Refining an antibody Fv against dihydroneopterin aldolase

Our target is dihydroneopterin aldolase, a folate biosynthesis enzyme, here from unclassified Nitrosomonadales. The site spans two helices and their neighbouring loops.

The target sequence is: MSNYIFLHGLQIKTKIGVPDFEREHYQNLHIDIDIELKKHSPFDSDDIDETLDYAQIEKIIVTIGDNHSYKLLESLGEEIVSTIKRQFAIKAIELKIAKNKILPSTDFVGVILKR

We start from this Fv: VH: EVQLQESGPSLVKPSQTLSLTCSVTGDSNKRSARSWIRKFPGNKLEYMGYIKSADDAEYHPSLKSRISITRDTSKNQYYLQLNSVTTEDTATYYCASLVDGVWGAGTTVTVSS VL: DIVLTQSPATLSVTPGDSVSLSCRASQSVGVLLHWYQQKSHESPRLLIKYASTLASGIPSRFSGSGSGTDFTLSINSVETEDFGMYFCQQDKYDPFTFGGGTKLEIK

Structure prediction before any mutation:
């Protein structure tokens, strides 16, 4: 049985897309990330050193989002996931990146990376 | 704020094992990767490796046969062990936290008979 | 291994000059390129994280740009405390690597 840390509803502004016109203006991306902890985190322990600091996770995601030159959501997502896995002891990540209102009848269109 | 401090011998004989300790103080996340980096005479920096958990360490390929990085979470310490040293291992050794961008003060180790 | 090539090796300037330091990667590292300053007898200090994000406590005269293979650290109006060594570092691929450094010295 595994415990997870998550950030849901994180929004970043970035330039991304395959057609050049999509990258001329900032777009709002919606990010959900679930992180499976490698060891059981004791939720009955009030010790921040025994858990993952989700503020640092948010900062990594925002910083990469602000500074990338990728066209594809998958490429942006891969950099986010690989960076987090290098810097922290985690077992697995599920990352969802979505664009809002790209299609007339759909609220969100995006990608899910499981690593 | 996270603070790191190296400790260990300043002189090691060739063919012996260099052993260093990094003590971590301040509000550090125990799940964050911990690194060892060395600076050779002439200002060349080499990233030796890092450890994320007791069973999860990565090493520079040129050192892989003789390096070990371990940690003791209860003491908030992590360790470098470099076997079979030569005079070419003479360097200033740093421990560092990648996430925080913070380095220890460094400890100079001379390998000499 | 990813080779980071820094140029120039030495840059001699007068305080008040503006300078740019180059770091070129042998293959793309995305934005996982960081800049450090090291003064004599000190440990390295993080200046720029992720190519262009200024680290906490670093003066706004420092800035970074680039992605992929070509990166620049810029210092607007160099001050006397800025002289020293500057290193770029990548952490996209194992092993992590450093550039050879640029020495910023007084003219």
């Amino acid at each position: 049985m595994s415990n997870y840390i998550f950030l849901h509803g994180l929004q970043i502004k970035t330039k991304i897309g395959v057609p050049d016109f999509e990258r001329e203006h900032y777009q709002n991306l919606h990010i959900d990330i679930d992180i499976e902890l490698k060891k059981h985190s004791p939720f009955d322990s009030d010790d921040i050193d025994e858990t993952l600091d989700y503020a640092q996770i948010e900062k990594i995601i925002v910083t990469i989002g602000d500074n990338h030159s990728y066209k594809l959501l998958e490429s942006l997502g891969e950099e986010i996931v690989s960076t987090i896995k290098r810097q922290f002891a985690i077992k697995a990540i599920e990352l969802k990146i979505a664009k809002n209102k790209i299609l007339p009848s759909t609220d969100f269109v995006g990608v899910i990376l499981k690593r | 704020e996270v603070q790191l401090q190296e400790s260990g011998p300043s002189l090691v004989k060739p063919s012996q094992t260099l052993s260093l300790t990094c003590s971590v103080t301040g509000d550090s996340n125990k799940r964050s990767a911990r690194s060892w980096i060395r600076k050779f005479p002439g200002n060349k920096l080499e990233y030796m490796g890092y450890i994320k958990s007791a069973d999860d360490a990565e090493y520079h390929p040129s050192l892989k046969s003789r390096i070990s990085i371990t940690r003791d979470t209860s003491k908030n310490q992590y360790y470098l062990q470099l076997n079979s040293v030569t005079t070419e291992d003479t360097a200033t050794y740093y421990c560092a936290s990648l996430v925080d961008g913070v380095w220890g003060a460094g400890t100079t180790v001379t390998v000499s008979s | 291994d990813i080779v980071l090539t820094q140029s120039p090796a030495t840059l001699s300037v007068t305080p008040g000059d503006s300078v740019s330091l180059s770091c070129r990667a042998s293959q793309s590292v995305g934005v996982l390129l960081h800049w450090y300053q090291q003064k004599s007898h000190e440990s390295p200090r993080l200046l720029i994280k992720y190519a262009s994000t200024l680290a906490s406590g670093i003066p706004s005269r420092f800035s970074g740009s680039g992605s992929g293979t070509d990166f620049t650290l810029s210092i607007n109006s160099v001050e006397t405390e800025d002289f020293g060594m500057y290193f770029c570092q990548q952490d996209k691929y194992d092993p992590f690597t450093f550039g050879g450094g640029t020495k910023l010295e007084i003219k």

Every structure and outcome here reflects a computer prediction, and none is a laboratory measurement. Numbering runs sequentially along each chain. I label binder residues heavy or light, so unlabelled residues belong to the target.

At the outset, the heavy chain gathers around Gln87, Phe88 and Ala89 and forms a salt bridge with Lys38. The light chain lies across the helices, meeting Thr63, Asn67, Glu79 and Arg86. Each candidate is built from and compared with the best so far, our working design.

1. Heavy R31Y with heavy V99L seems to diminish predicted affinity. In the working design, heavy Arg31 rests against Leu37, Thr51 and Leu52, and heavy Val99 against Gln87 and Phe88. The candidate cannot be placed reliably on the target, so we cannot tell which substitution is responsible. We keep the starting design.

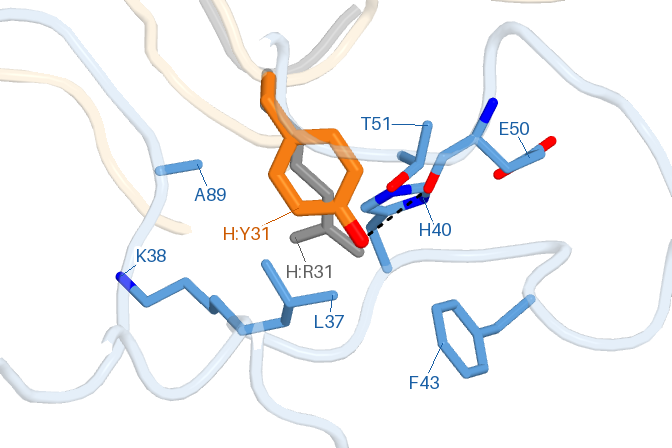
Heavy R31Y, old side chain gray and new orange, with target residues including Leu37, Thr51 and Ala89 in blue. The close-ups each come from a single predicted structure, whose polar contacts are dashed; only those that persist from model to model count as bonds in the text.

2. The heavy D56A and V99I variant is one to drop, predicted to bind far worse. Alanine removes the charge that pairs with Lys38, and isoleucine adds bulk beside Gln87 and Phe88. Either could hurt, but no dependable complex emerges to separate them.

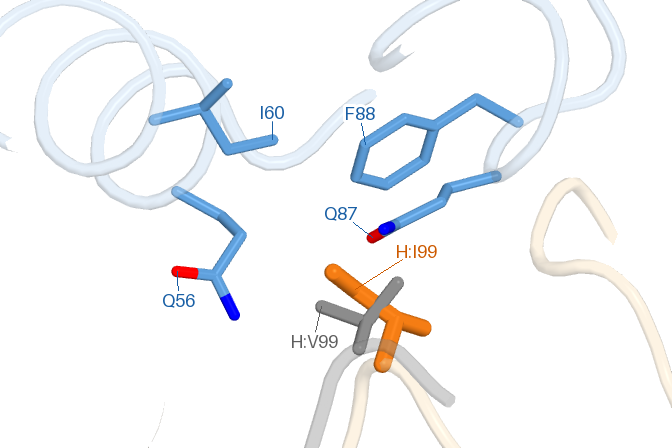
Heavy V99I with target Gln56, Ile60, Gln87 and Phe88.

3. For heavy R31Y with light V31P, the predicted effect on affinity is beneficial. Tyrosine keeps arginine's packing and backbone hydrogen bond, and also leans on Ala89. Proline, lacking an amide hydrogen, gives up a backbone bond to Glu79 but nestles against Asn67, His68 and Glu79. Light Tyr50 gains a backbone bond to Asn67, while heavy Lys30 leaves Asp49. We carry both forward. Since heavy R31Y also appeared in the first candidate, its companion seems to matter.

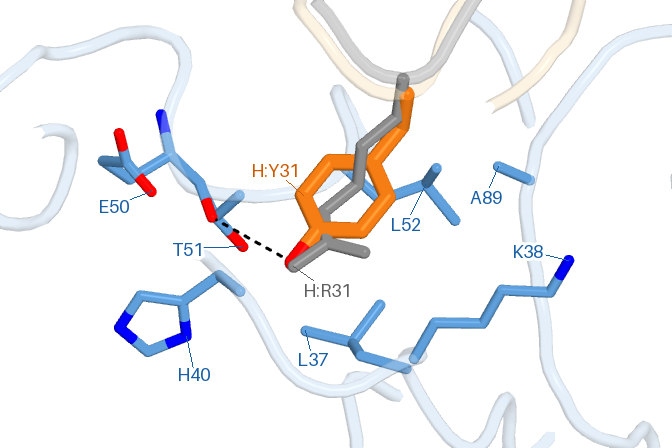
Heavy R31Y with target Leu37, Thr51, Leu52 and Ala89.

4. For light S52A, modelled binding strength seems higher than for the working design. Serine hydrogen-bonds to Asn67, whereas alanine only grazes it, so the contacts do not explain the gain. Perhaps that bond fails to repay the cost of stripping water from the hydroxyl. We adopt the alanine.

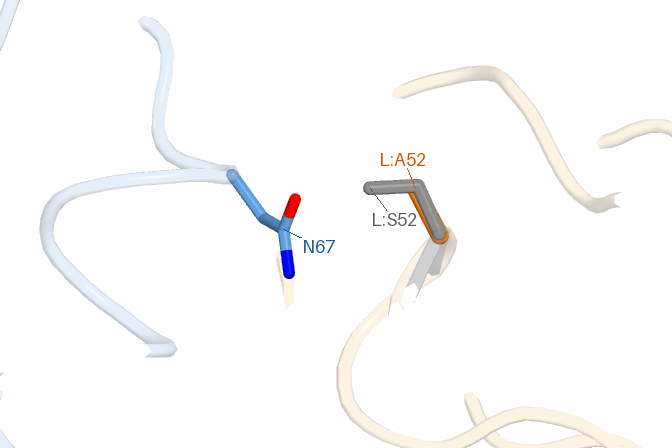
Light S52A beside target Asn67.

5. Once heavy S32V is introduced, the predicted interaction persists essentially unaltered. Serine only brushes Gln56, Gln87 and Phe88. Valine settles against the Phe88 ring, but heavy Asp100 loses its hydrogen bond to Gln56. The effects may cancel, and serine stays.

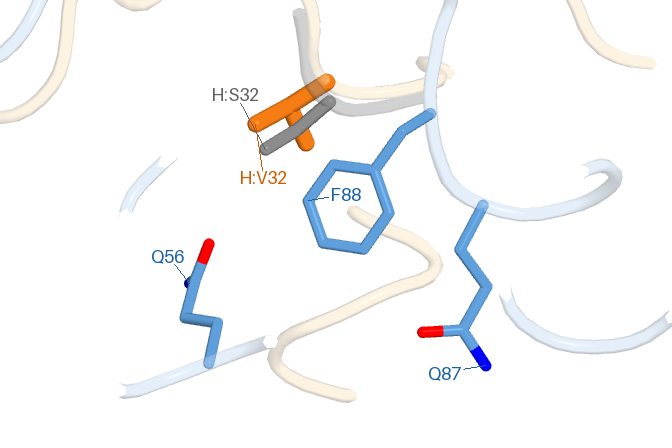
Heavy S32V with target Gln56, Gln87 and Phe88.

6. With heavy K52M and V99Y, the binder is expected to bind much less tightly. Methionine cannot supply lysine's hydrogen bond to the Lys85 backbone, and tyrosine may crowd valine's place among Gln56, Gln87 and Phe88. The new arrangement is too uncertain to check either idea, and we keep neither substitution.

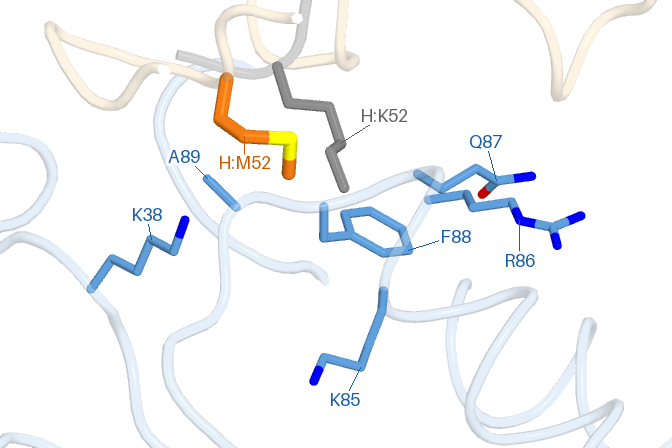
Heavy K52M with target Lys85, Arg86, Phe88 and Ala89.

7. Heavy Y31P with light L32I and L54R seems to enhance predicted affinity. Proline retains the packing against Thr51 and Leu52 and the backbone bond to Ala89, but sheds tyrosine's wider contacts, including a hydrogen bond to Ser41. Heavy Asn29 and heavy Lys30 lose bonds to the target backbone, and the lysine now meets Asp53. Light Ile32 touches Glu79 as leucine did, and light Arg54 makes no lasting contact. Proline may usefully stiffen CDR-H1, but the credit belongs to the set, and all three go forward.

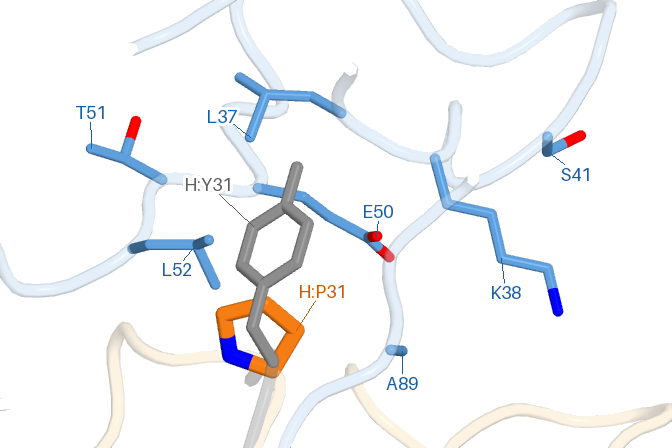
Heavy Y31P with target Ser41, Thr51, Leu52 and Ala89.

8. The variant combining heavy L98H with light I32T and A52P is predicted to bind far worse, so we drop it. Histidine still meets Gln87 and proline presses against Asn67, but the smaller threonine scarcely reaches Glu79. Light Tyr50 loses Ile64, and light Lys92 its bond to Tyr70, suggesting that the light chain sits less snugly.

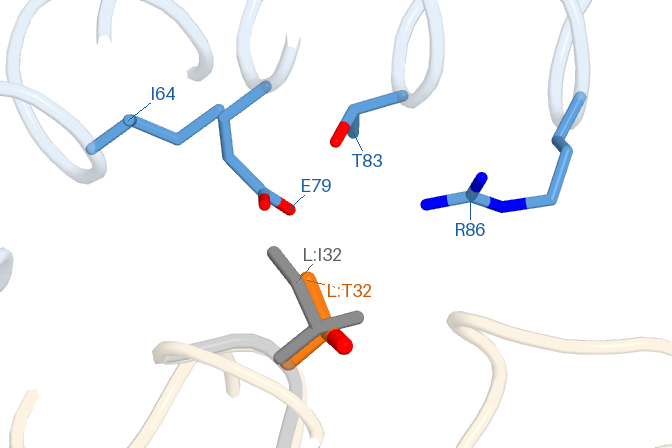
Light I32T with target Ile64, Glu79, Thr83 and Arg86.

9. For light P31H, Y50A and K92A, the computed effect on affinity is severely detrimental. Light Tyr50 normally spans both helices, touching Thr63, Ile64 and Thr83 and bonding to Gln87, while light Lys92 pairs with Glu79. Alanine can do neither job, and histidine may not fit proline's niche by His68. No trustworthy complex is left to apportion the loss, and we discard all three.

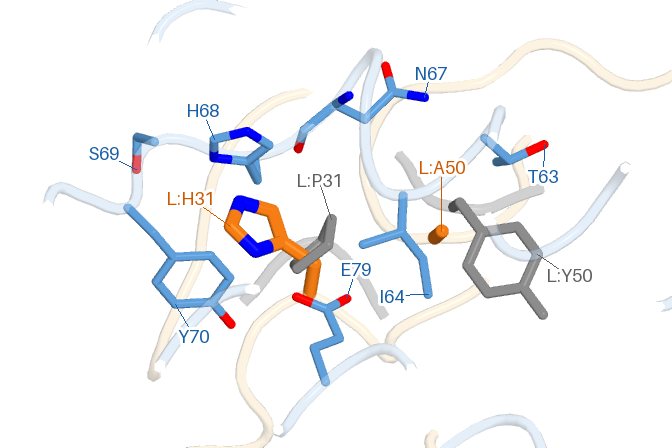
Light Y50A and P31H with target Thr63, Ile64, His68 and Glu79.

10. For light D91W and F96K, predicted binding seems weaker than for the working design, which stands. Tryptophan preserves the backbone bond to Arg86 and adds packing against Thr83 and Gln87, but lysine loses phenylalanine's contact with Arg86. An aromatic ring suits arginine better than another positive charge does, which may explain the net loss.

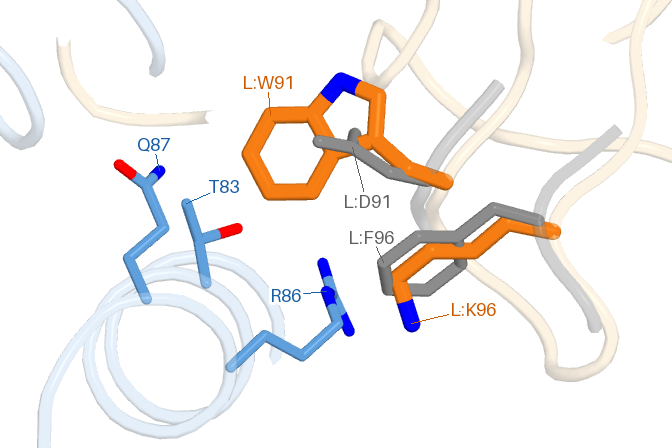
Light D91W and F96K with target Thr83, Arg86 and Gln87.

11. Once heavy D100E is introduced, the modelled interaction stays about as strong. The longer acid still hydrogen-bonds to Gln56, so either length apparently serves. Heavy Ser53 loses its bond to Lys38 at no evident cost. We retain aspartate.

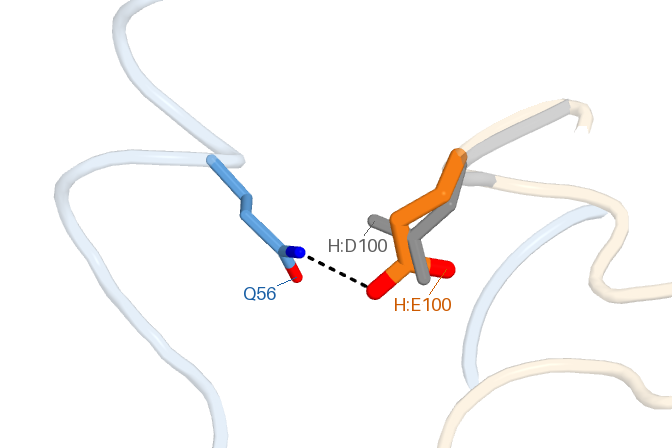
Heavy D100E beside target Gln56.

12. With heavy S32T and light V29L, the binder is expected to bind about as tightly. Threonine lies against Phe88 as serine now does, and leucine, like valine, merely skims Glu79. Heavy Asn29 picks up Asp49, but these conservative substitutions change little else, and neither is kept.

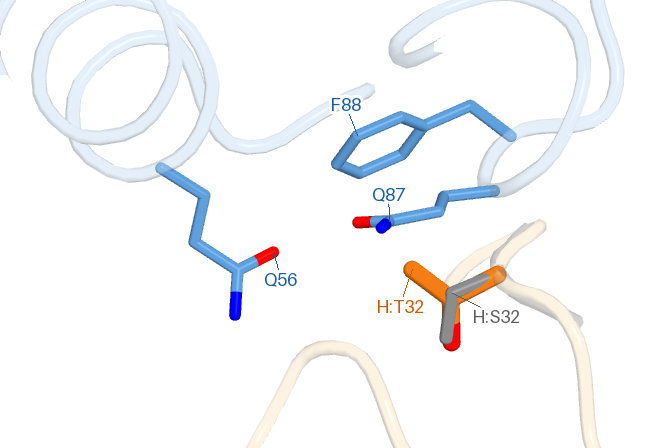
Heavy S32T with target Gln56, Gln87 and Phe88.

13. Heavy P31Y, S32A and D55E together seem to leave predicted affinity intact. Tyrosine regains Leu37, alanine still touches Phe88, and heavy Lys30 shifts from Asp53 to Glu50. Glutamate loses aspartate's salt bridge with Lys38. Gains may offset losses, and proline looks dispensable at heavy position 31, at least in this company. The working design stays.

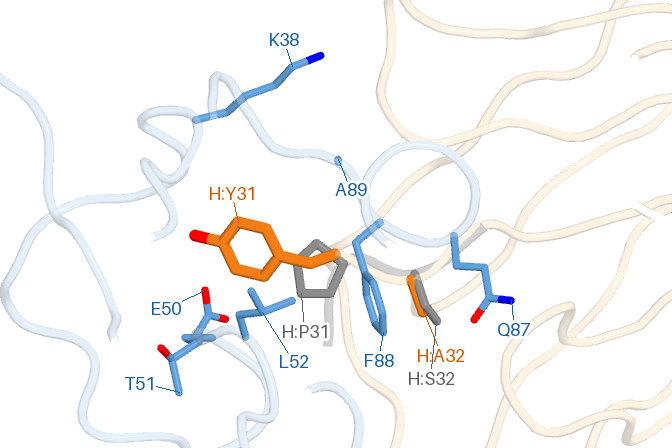
Heavy P31Y and S32A with target Thr51, Leu52, Phe88 and Ala89.

14. The light G30V, K49L and D91E variant is predicted to bind far worse, and we set it aside. Valine makes only glancing contacts around Tyr70, leucine loses lysine's faint touch on Thr63 and Asn67, and glutamate keeps the backbone bond to Arg86. Elsewhere, light Tyr50 trades packing against Thr83 for Asn67, light Ser67 loses its bond to Ser69, and heavy Lys30 leaves Asp53. The harm may therefore be indirect, through shifted loops.

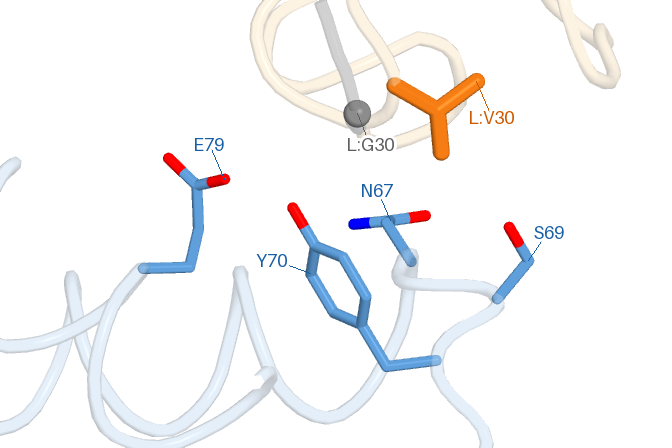
Light G30V with target Asn67, Ser69, Tyr70 and Glu79.

15. For heavy V99H with light T53D, the expected effect on affinity is detrimental. Histidine adds contact with Ile60 and a hydrogen bond to Gln87, while aspartate exchanges threonine's bond to Asn67 for a salt bridge with Lys59. However, heavy Asp100 loses its Gln56 bond and light Tyr50 loses Ile64. The new polar contacts may not repay what they displace, so we pass on both.

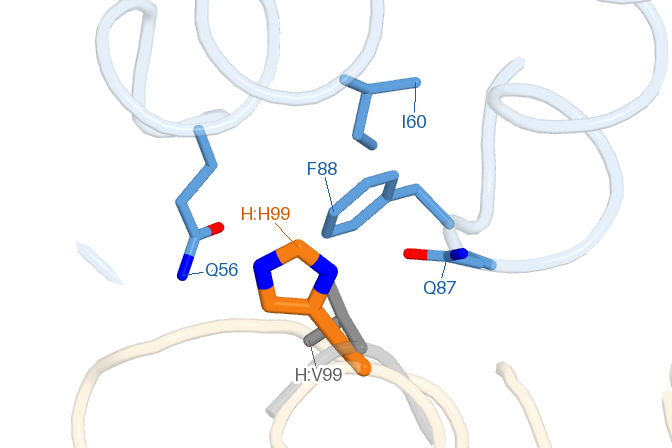
Heavy V99H with target Gln56, Ile60, Gln87 and Phe88.

16. For heavy P31V and A33R with light P31I, computed binding strength falls far below that of the working design, which we keep. Heavy Ala33 lies backbone to backbone with Gln87, where arginine may lack room. Replacing the prolines could also loosen the loops facing Leu52 and His68. Without a reliable placement, these remain conjectures.

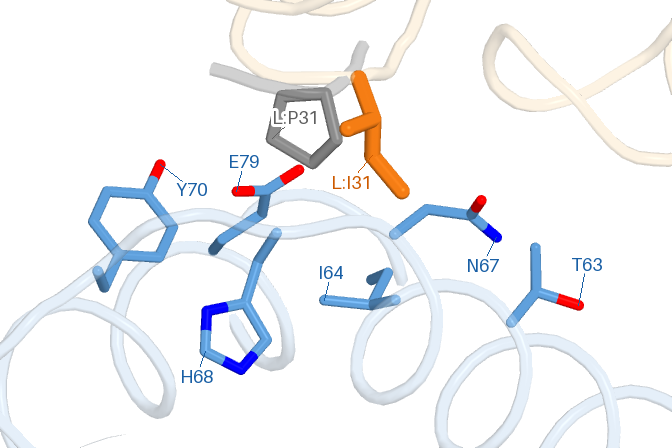
Light P31I with target Asn67, His68, Tyr70 and Glu79.

17. Once heavy S32F and S53V are introduced, the predicted interaction weakens sharply. Valine cannot make serine's hydrogen bond to Lys38, although the eleventh candidate lost that bond harmlessly. Phenylalanine is much larger than anything tolerated at heavy position 32, so crowding beside Phe88 is plausible. The candidate finds no convincing fit, leaving the cause open, and neither substitution stays.

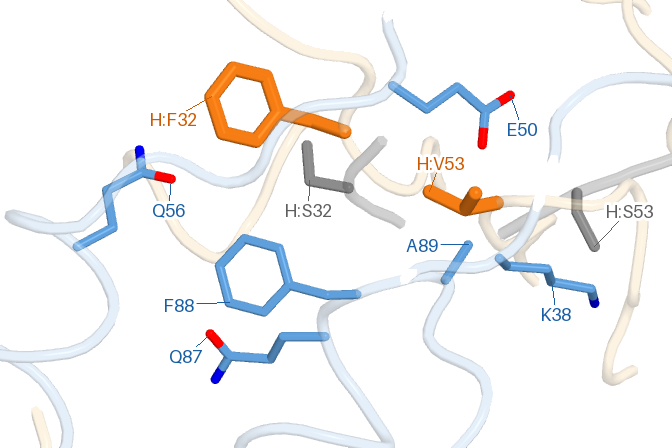
Heavy S53V and S32F, laid onto the earlier design's pose, with target Lys38, Gln87 and Phe88.

The best design overall is the seventh candidate, predicted to bind far better than the start. It carries heavy R31P and light V31P, L32I, S52A and L54R.

Its sequence is: VH: EVQLQESGPSLVKPSQTLSLTCSVTGDSNKPSARSWIRKFPGNKLEYMGYIKSADDAEYHPSLKSRISITRDTSKNQYYLQLNSVTTEDTATYYCASLVDGVWGAGTTVTVSS VL: DIVLTQSPATLSVTPGDSVSLSCRASQSVGPILHWYQQKSHESPRLLIKYAATRASGIPSRFSGSGSGTDFTLSINSVETEDFGMYFCQQDKYDPFTFGGGTKLEIK

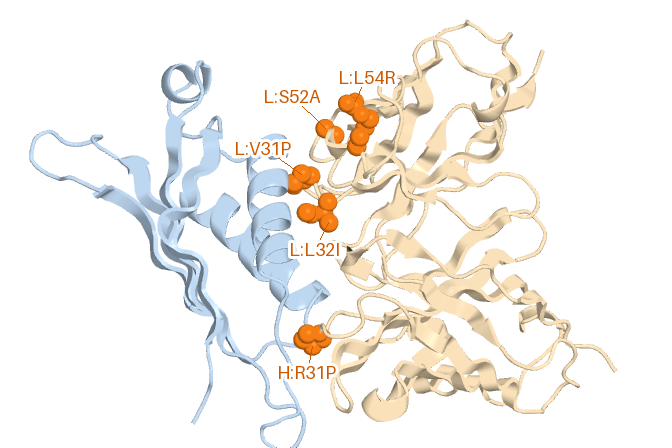
The final complex, target pale blue and binder pale orange, with side chains that differ from the start as orange spheres.

So what does this target want? From the heavy chain, the predictions favor backbone hydrogen bonds from positions 31 and 33 to Ala89 and Gln87, with proline or tyrosine at the first and alanine at the second. They favor a small residue at heavy 32 and valine at heavy 99 against Phe88. Around these, the best design has heavy Lys52 bonding to the Lys85 backbone, acids facing Lys38, and an acid at heavy 100 for Gln56.

From the light chain, they favor proline at 31 and a hydrophobic side chain at 32 beside Glu79, tyrosine at 50 across the helices, lysine at 92 paired with Glu79, and an aromatic ring at 96 against Arg86. Alanine at light 52 is the only gain traced to a single substitution, and most other preferences are inferred from combinations.

The predictions argue against enlarging heavy Val99, putting bulky residues at heavy 32 or 33, and stripping the light chain's aromatic contacts. They also caution against chasing a new hydrogen bond or salt bridge at the expense of the contacts around it.